# Side-chain substitutions in a minibinder against a SnoaL-like protein

A surface made of short helical stretches and loops poses a mixed chemical problem. This site, on a SnoaL-like domain-containing protein from Streptomyces, interleaves nonpolar side chains with hydroxyls, charges and exposed backbone. A binder must cover the nonpolar parts without leaving polar groups stripped of water and unpaired.

Target sequence: MSTQSPAGSDRATREVIDAYLARLAERDLDGAVRLFSESAEWVAPGSPEVPWSGNRTGRAGVQEFFTTLHAYLQPEEFTVTHIVVDGEQGVILGHLRDTVKATGAPLTTPFAAHLTVVGGQVTRYHLFEDTYALHRAATGA

Starting 65-residue minibinder: MSEVEEARELLREYGYTVEDESDAARLIEEVSERLDENPGDERAREIFRLADRYARAVRREAARQ

The predicted pose of the binder on its target:
Amino acid sequence: MSTQSPAGSDRATREVIDAYLARLAERDLDGAVRLFSESAEWVAPGSPEVPWSGNRTGRAGVQEFFTTLHAYLQPEEFTVTHIVVDGEQGVILGHLRDTVKATGAPLTTPFAAHLTVVGGQVTRYHLFEDTYALHRAATGA
Amino acid sequence: MSEVEEARELLREYGYTVEDESDAARLIEEVSERLDENPGDERAREIFRLADRYARAVRREAARQ
């Protein structure tokens, strides 16, 4: 458990979030995955028809999420609009647009990513999106 | 014929033998890379769709059990 002051805890959390976003912007998946703890929880709700949705555990699970996502979607836009930090908790707010490789159709969705950061590592990542949009993108409906 | 067998048979018409979800995942990654290089490759896109259809059908059958 962190014993830092509130301002120090906020800064530590923000630094991990900034590093994570930097790794994604650089397309450094291995670097992004290393920011997660070995037992991290990855929570990405979606219908059973969405291959990249579902719960996963650990760095291998996080890597599998991104590998699956990249196989199905071509990123076109990923925009962070706000980052909120309270101690060990952080929330990234934004929106994205991807091209669905199976159909060429766009997927657009807002997102919120709730991260818990302990000891310099992400221990839980909960992704909130428009799951109706995800389902339609995944099924071509 | 089941959804799994339909997709498998159509993939066979394209020259691919897909026997489980792991085979489908590998094929999806392969054709996804082709589509990255040439988004207009409609043959690769059709193979992608069939492999994806196979994988989903397998997952649906597993979820029912």

All structures and binding outcomes here come from computation, and none is measured. Substituted residues always belong to the binder, and the residues they contact belong to the target. Each variant is built on, and compared with, the best design so far.

## p.Tyr14Arg, p.Ile28Leu and p.Ser32Ala

Tyr14, in helix 1, makes no steady contact. In helix 2, Ile28 rests against target Tyr72, and Ser32 hydrogen-bonds to Lys101 and the Ala71 backbone. For this variant, binding probably deteriorates sharply. No reliable pose emerges; removing the serine hydroxyl may contribute, but its effect is not isolated.

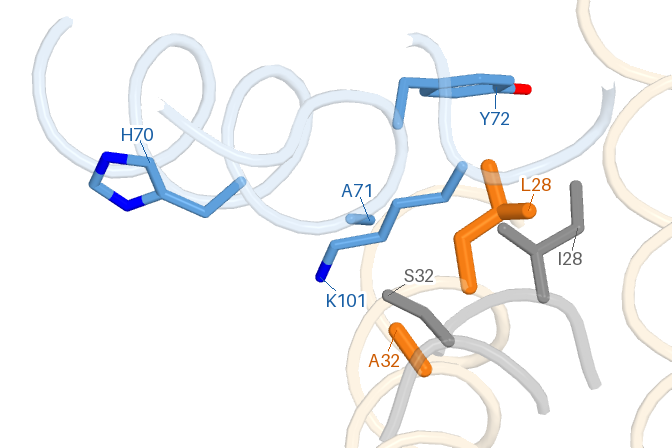
p.Ser32Ala and p.Ile28Leu near target Ala71, Tyr72 and Lys101, with old side chains gray, new ones orange and target residues blue. Here and below, any dashes link polar atoms that lie close in one sampled model; a bond that most other predictions lack is treated as absent in the text.

## p.Phe48Leu, p.Arg49Tyr and p.Arg56Glu

In helix 3, Phe48 lies against target Ala71, Tyr72, Lys101 and Ala102. Arg49 bonds to the Ala102 backbone, while Arg56 forms a salt bridge with Glu49 and hydrogen bonds to the Glu49 and Ala138 backbone. The computed call is much worse. The binder's placement becomes uncertain, perhaps partly because the new glutamate would repel target Glu49.

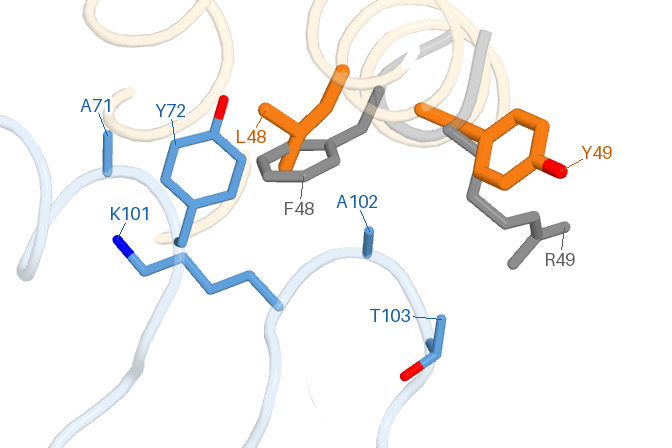
p.Phe48Leu and p.Arg49Tyr near target Tyr72, Lys101 and Ala102.

## p.Ala25Met, p.Glu29Tyr and p.Arg56Ala

In helix 2, Ala25 has no steady partner and Glu29 grazes target Thr67 and Ala71; Arg56 is paired with Glu49. The predicted result is a gain over the best design so far, and all three substitutions are carried forward.

Met25 now meets target Thr68, and Tyr29 covers Thr67 and Thr68, hydrogen-bonding to the latter. Ala56 forfeits the salt bridge, but binder Arg59 engages Pro51 and the Pro48 backbone. Binder Ser32 and Arg45 lose their bonds to Lys101. Broader coverage of the target's helix and proline-bearing loop plausibly outweighs these losses.

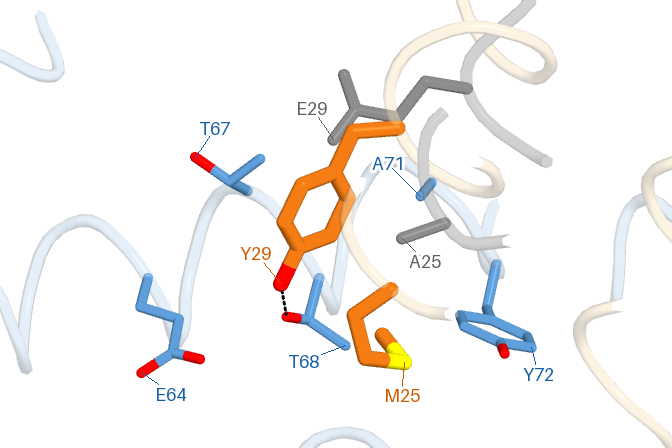
p.Glu29Tyr and p.Ala25Met near target Thr67, Thr68 and Ala71.

## p.Tyr29Phe, p.Ser32Ala and p.Arg59Lys

Tyr29 bonds to target Thr68, Ser32 to the Ala71 backbone, and Arg59, in helix 3, to the Pro48 backbone. With these substitutions, the modelled complex appears far less stable. It has no dependable pose, possibly because several hydrogen bonds are removed or altered at once.

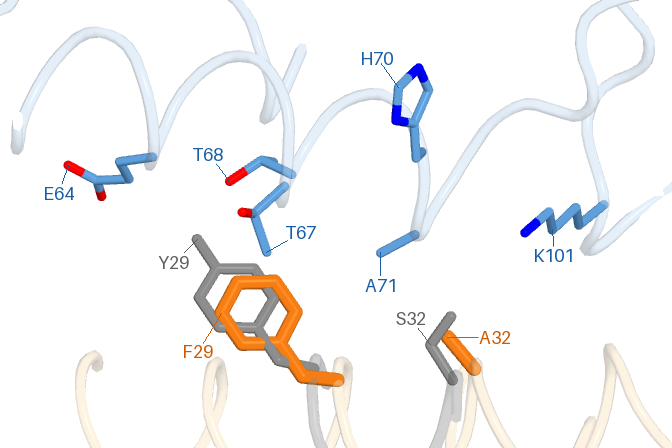
p.Tyr29Phe and p.Ser32Ala near target Thr68, Ala71 and Lys101.

## p.Ile28Tyr, p.Asp52Val and p.Arg59Lys

Ile28 and Asp52 (helix 3) both touch target Tyr72, the aspartate through a hydrogen bond, and Arg59 lies on Pro48 and Pro51. If these substitutions are made, the binder is expected to bind much worse. Its position is unresolved. Tyrosine may crowd Tyr72, and lysine keeps arginine's charge without its flat, hydrogen-bonding guanidinium group.

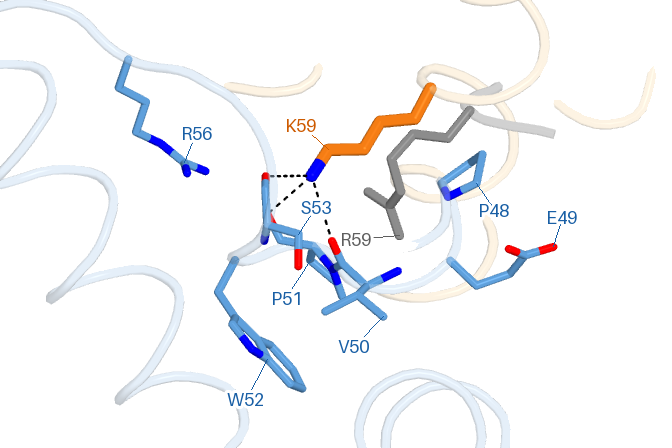
p.Arg59Lys near target Pro48, Glu49 and Pro51.

## p.Met25Arg, p.Tyr29Gln and p.Arg59Val

Met25 and Tyr29 cover target Thr68, while Arg59 reaches the Pro48 loop. Given these substitutions, the binder will likely bind far less well. No convincing complex forms, perhaps because helix 2 loses nonpolar surface while valine is too short to reach the loop.

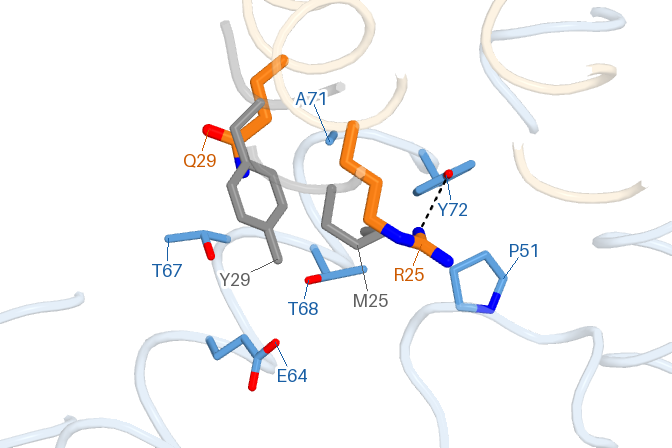
p.Tyr29Gln and p.Met25Arg near target Thr67, Thr68 and Tyr72.

## p.Tyr29Glu, p.Asp36Glu and p.Phe48Tyr

Tyr29 sits on target Thr67 and Thr68, Asp36 in helix 2 forms a salt bridge with Lys101, and Phe48 touches Tyr72. Binding probably weakens greatly for this variant. The pose is uncertain. Losing the ring at 29 could matter, as could lengthening the acid or adding a hydroxyl.

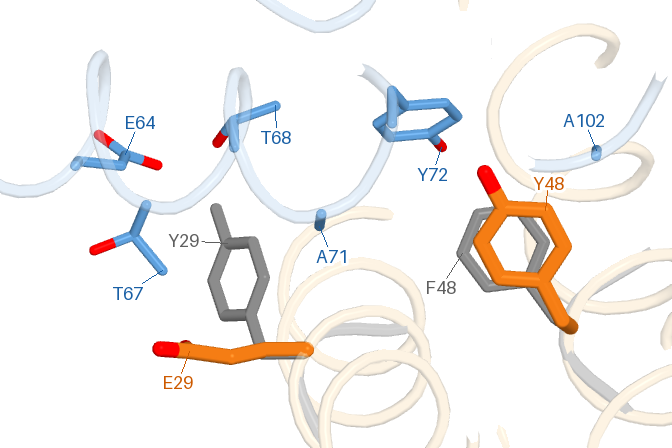
p.Tyr29Glu and p.Phe48Tyr, laid onto the earlier design's pose, near target Thr68 and Tyr72.

## p.Ala55Val

Ala55, in helix 3, has no lasting target contact. The prediction is much worse binding. Valine gains no partner either, and binder Ala63 leaves target Pro48. The contacts do little to explain so large a loss.

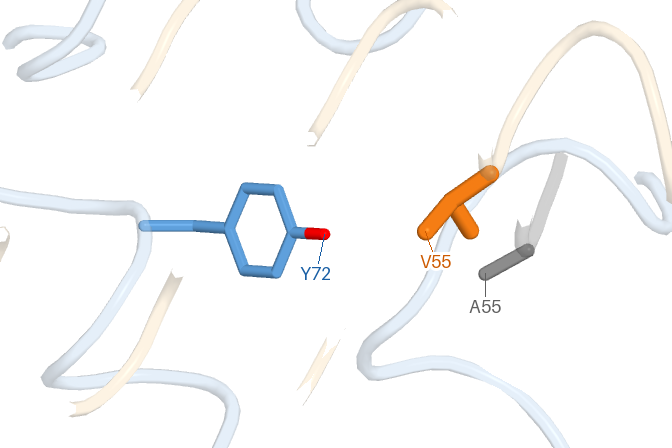
p.Ala55Val near target Tyr72.

## p.Glu19Arg, p.Phe48Leu and p.Ala55Val

Glu19, in a loop, and Ala55 have no steady partners, while Phe48 rests on target Tyr72. The computed result is a gain over the best design so far, so all three substitutions are kept.

Arg19 remains out of contact, Leu48 meets target Lys101 and Ala102, and Val55 brushes Pro51 and Tyr72. Binder Ser32 and Arg45 recover their bonds to Lys101, although Tyr29 loses packing on Thr68 and Asp52 loses its bond to Tyr72. The smaller leucine may let the binder settle differently. Since Val55 alone fares badly, its effect evidently depends on context.

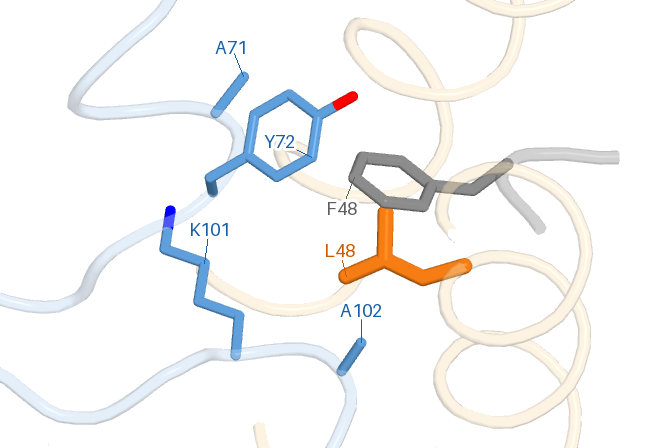
p.Phe48Leu near target Tyr72, Lys101 and Ala102.

## p.Tyr29Asn, p.Arg59Gln and p.Arg60Leu

Tyr29 bonds to target Thr68, Arg59 spans Pro48, Glu49 and Pro51, and neighbouring Arg60 forms a salt bridge with Glu49. Carrying these substitutions, the complex is predicted to be much less stable. No trustworthy pose remains, consistent with losing both an aromatic ring and the positive charges facing Glu49.

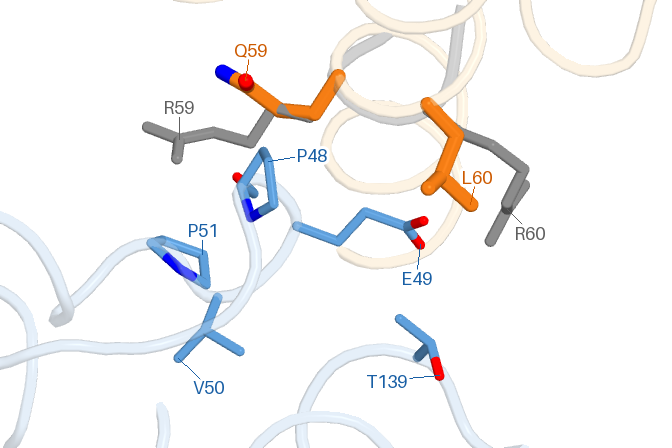
p.Arg59Gln and p.Arg60Leu, laid onto the earlier design's pose, near target Pro48, Glu49 and Pro51.

## p.Leu48Glu

Leu48 nestles against target Lys101 and Ala102. With this substitution, the binder is expected to bind far worse. It finds no clear placement. Despite the nearby lysine, the position probably needs nonpolar packing, and a carboxylate there would be costly to withdraw from water.

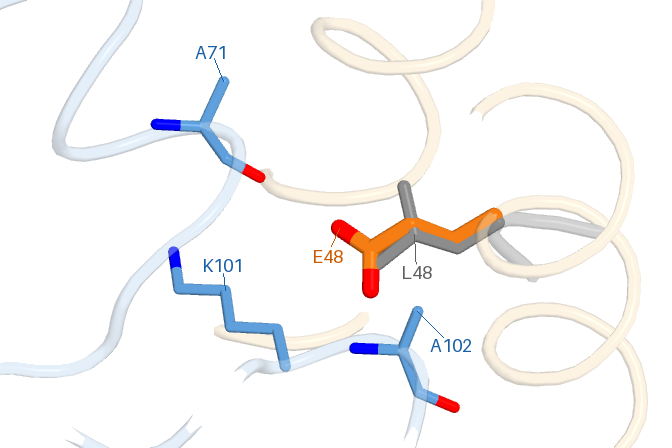
p.Leu48Glu, laid onto the earlier design's pose, near target Lys101 and Ala102.

## p.Ala56Thr

Ala56 only skims target Glu49, Ala138 and Thr139. Given threonine, the binder will likely bind much more weakly. Thr56 nevertheless bonds to the Ala138 backbone and leans on Thr139. These contacts do not explain the loss, though a β-branched residue may sit poorly in this helix.

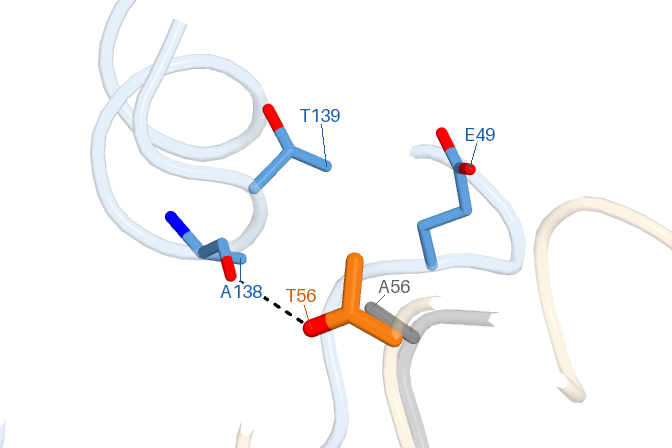
p.Ala56Thr near target Glu49, Ala138 and Thr139.

## p.Asp52Ala

Asp52 still touches target Tyr72 but no longer hydrogen-bonds to it. For this variant, binding probably improves, and the substitution is retained. Ala52 preserves the contact, and binder Ala56 now settles against Thr139. The likely benefit is removal of an unpaired charge beside the aromatic ring.

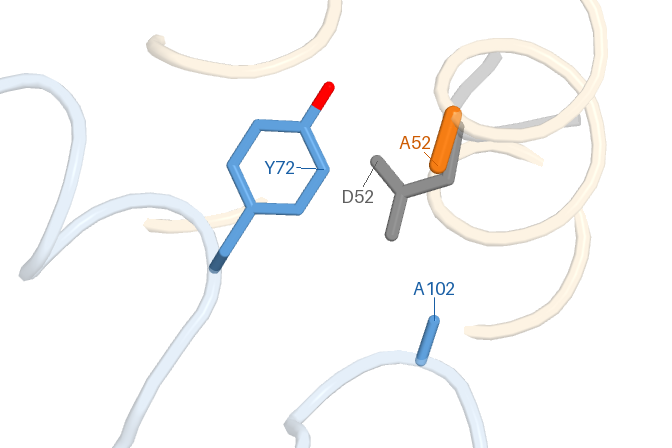
p.Asp52Ala near target Tyr72 and Ala102.

## p.Ser32Tyr, p.Leu35Tyr and p.Arg60Tyr

Ser32 bonds to target Ala71 and Lys101, Leu35 in helix 2 grazes Lys101, and Arg60 pairs with Glu49. The modelled verdict is far worse. The pose cannot be established. A bulky ring may not fit the serine's place, and tyrosine cannot replace the salt bridge.

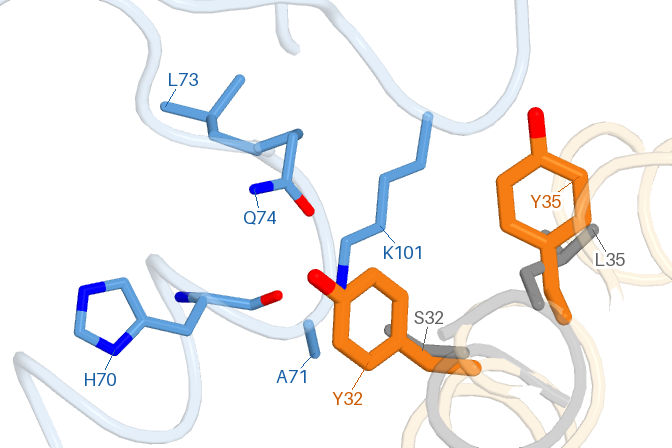
p.Ser32Tyr and p.Leu35Tyr, laid onto the earlier design's pose, near target Ala71 and Lys101.

## p.Asn38Gly, p.Ala51Thr and p.Val55Arg

Asn38, in a loop, and Ala51, in helix 3, lack steady contacts; Val55 lightly touches target Pro51 and Tyr72. The predicted result is a large loss relative to the best design so far.

Gly38 makes no contact, and Thr51 bonds to target Tyr72. Arg55 bonds to the Pro51 backbone and pairs with Glu64, but approaches the target's own Arg56. Binder Met25 leaves Tyr72, and Tyr29 loses its bond to Thr68. Repulsion and disturbed packing may outweigh the new polar contacts.

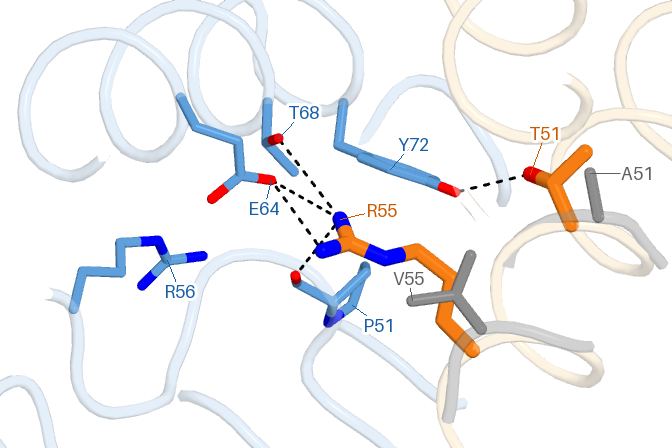
p.Val55Arg and p.Ala51Thr near target Pro51, Arg56, Glu64 and Tyr72, with the old binder laid onto the new pose.

## p.Met25Arg, p.Tyr29Ile and p.Ala63Glu

Met25 now lies on target Tyr72, Tyr29 contacts Thr68 and Ala71, and Ala63, in helix 3, rests on Pro48. With these substitutions, the computed complex appears far less stable.

Arg25 reaches the Pro51 backbone and Glu64, again placing a positive charge near target Arg56. Ile29 touches Thr67, and Glu63 scarcely meets Pro48. Binder Ile28 leaves Tyr72 and Ser32 loses its hydrogen bonds, suggesting that helix 2 is pulled from its seat.

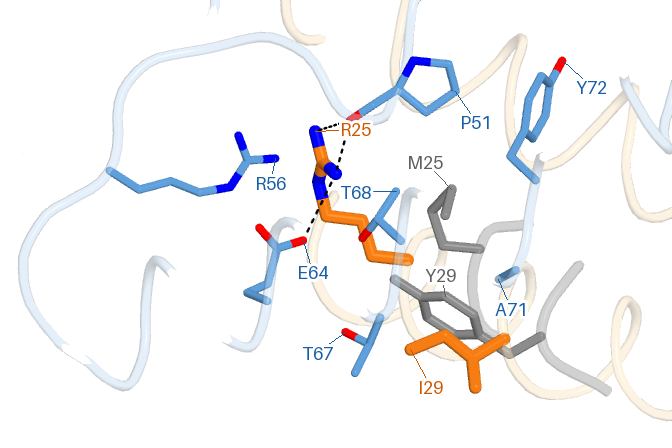
p.Met25Arg and p.Tyr29Ile near target Arg56, Glu64, Thr67 and Tyr72.

## p.Tyr29Phe

Tyr29 hydrogen-bonds to target Thr68 and lies against Ala71. If this substitution is made, the binder is expected to bind about equally well, and tyrosine stays. Phe29 packs against both residues, suggesting that the ring matters more than its hydroxyl.

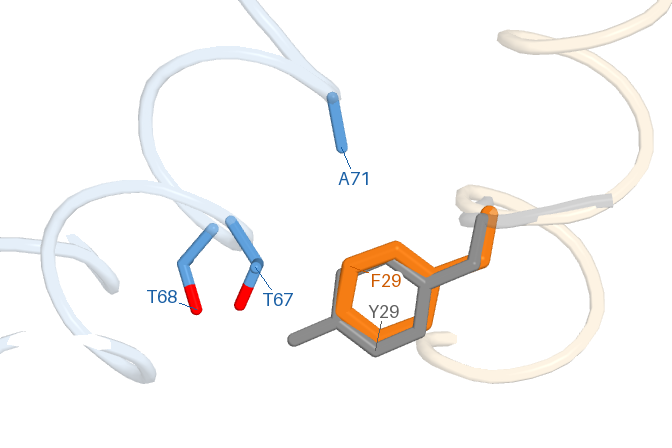
p.Tyr29Phe near target Thr67, Thr68 and Ala71.

## The resulting design and its interface

The best design overall carries p.Glu19Arg, p.Ala25Met, p.Glu29Tyr, p.Phe48Leu, p.Asp52Ala, p.Ala55Val and p.Arg56Ala. It is predicted to bind far better than the start, with a confidently modelled interface.

Final sequence: MSEVEEARELLREYGYTVRDESDAMRLIYEVSERLDENPGDERAREILRLAARYVAAVRREAARQ

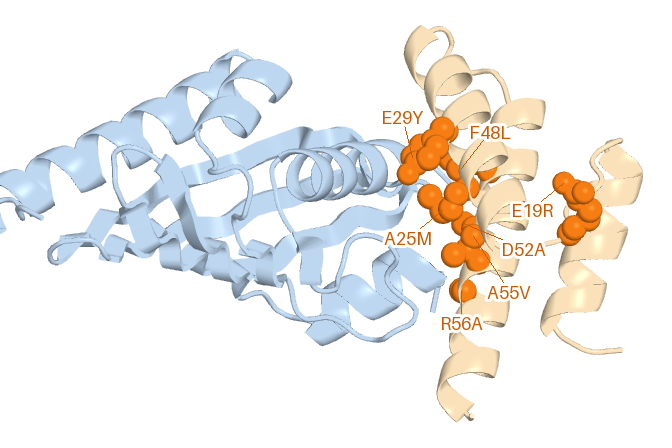
The whole final complex, with the target pale blue, the binder pale orange and side chains that differ from the start as orange spheres.

The predictions favor nonpolar cover for target Tyr72, supplied by binder Met25, Ile28 and Ala52, and an aromatic ring at binder position 29 against Thr68 and Ala71. At the target's Lys101–Ala102 loop, they favor nonpolar Leu48 alongside polar Ser32, Asp36 and Arg45, with Arg49 packing on Ala102. Binder Arg59 and Arg60 hold the target's Pro48–Pro51 loop through a backbone hydrogen bond and a salt bridge, while small Ala56 and Ala63 fit against Thr139 and Pro48.

The clearest features to avoid in the binder, each tested singly, are glutamate at 48, an unpaired aspartate at 52 and threonine at 56. Grouped substitutions also argue, less directly, against replacing Ser32, Arg59 or Arg60, and against reaching for target Glu64 with an arginine that approaches target Arg56. In these models, an added hydrogen bond or salt bridge does not by itself make a better design.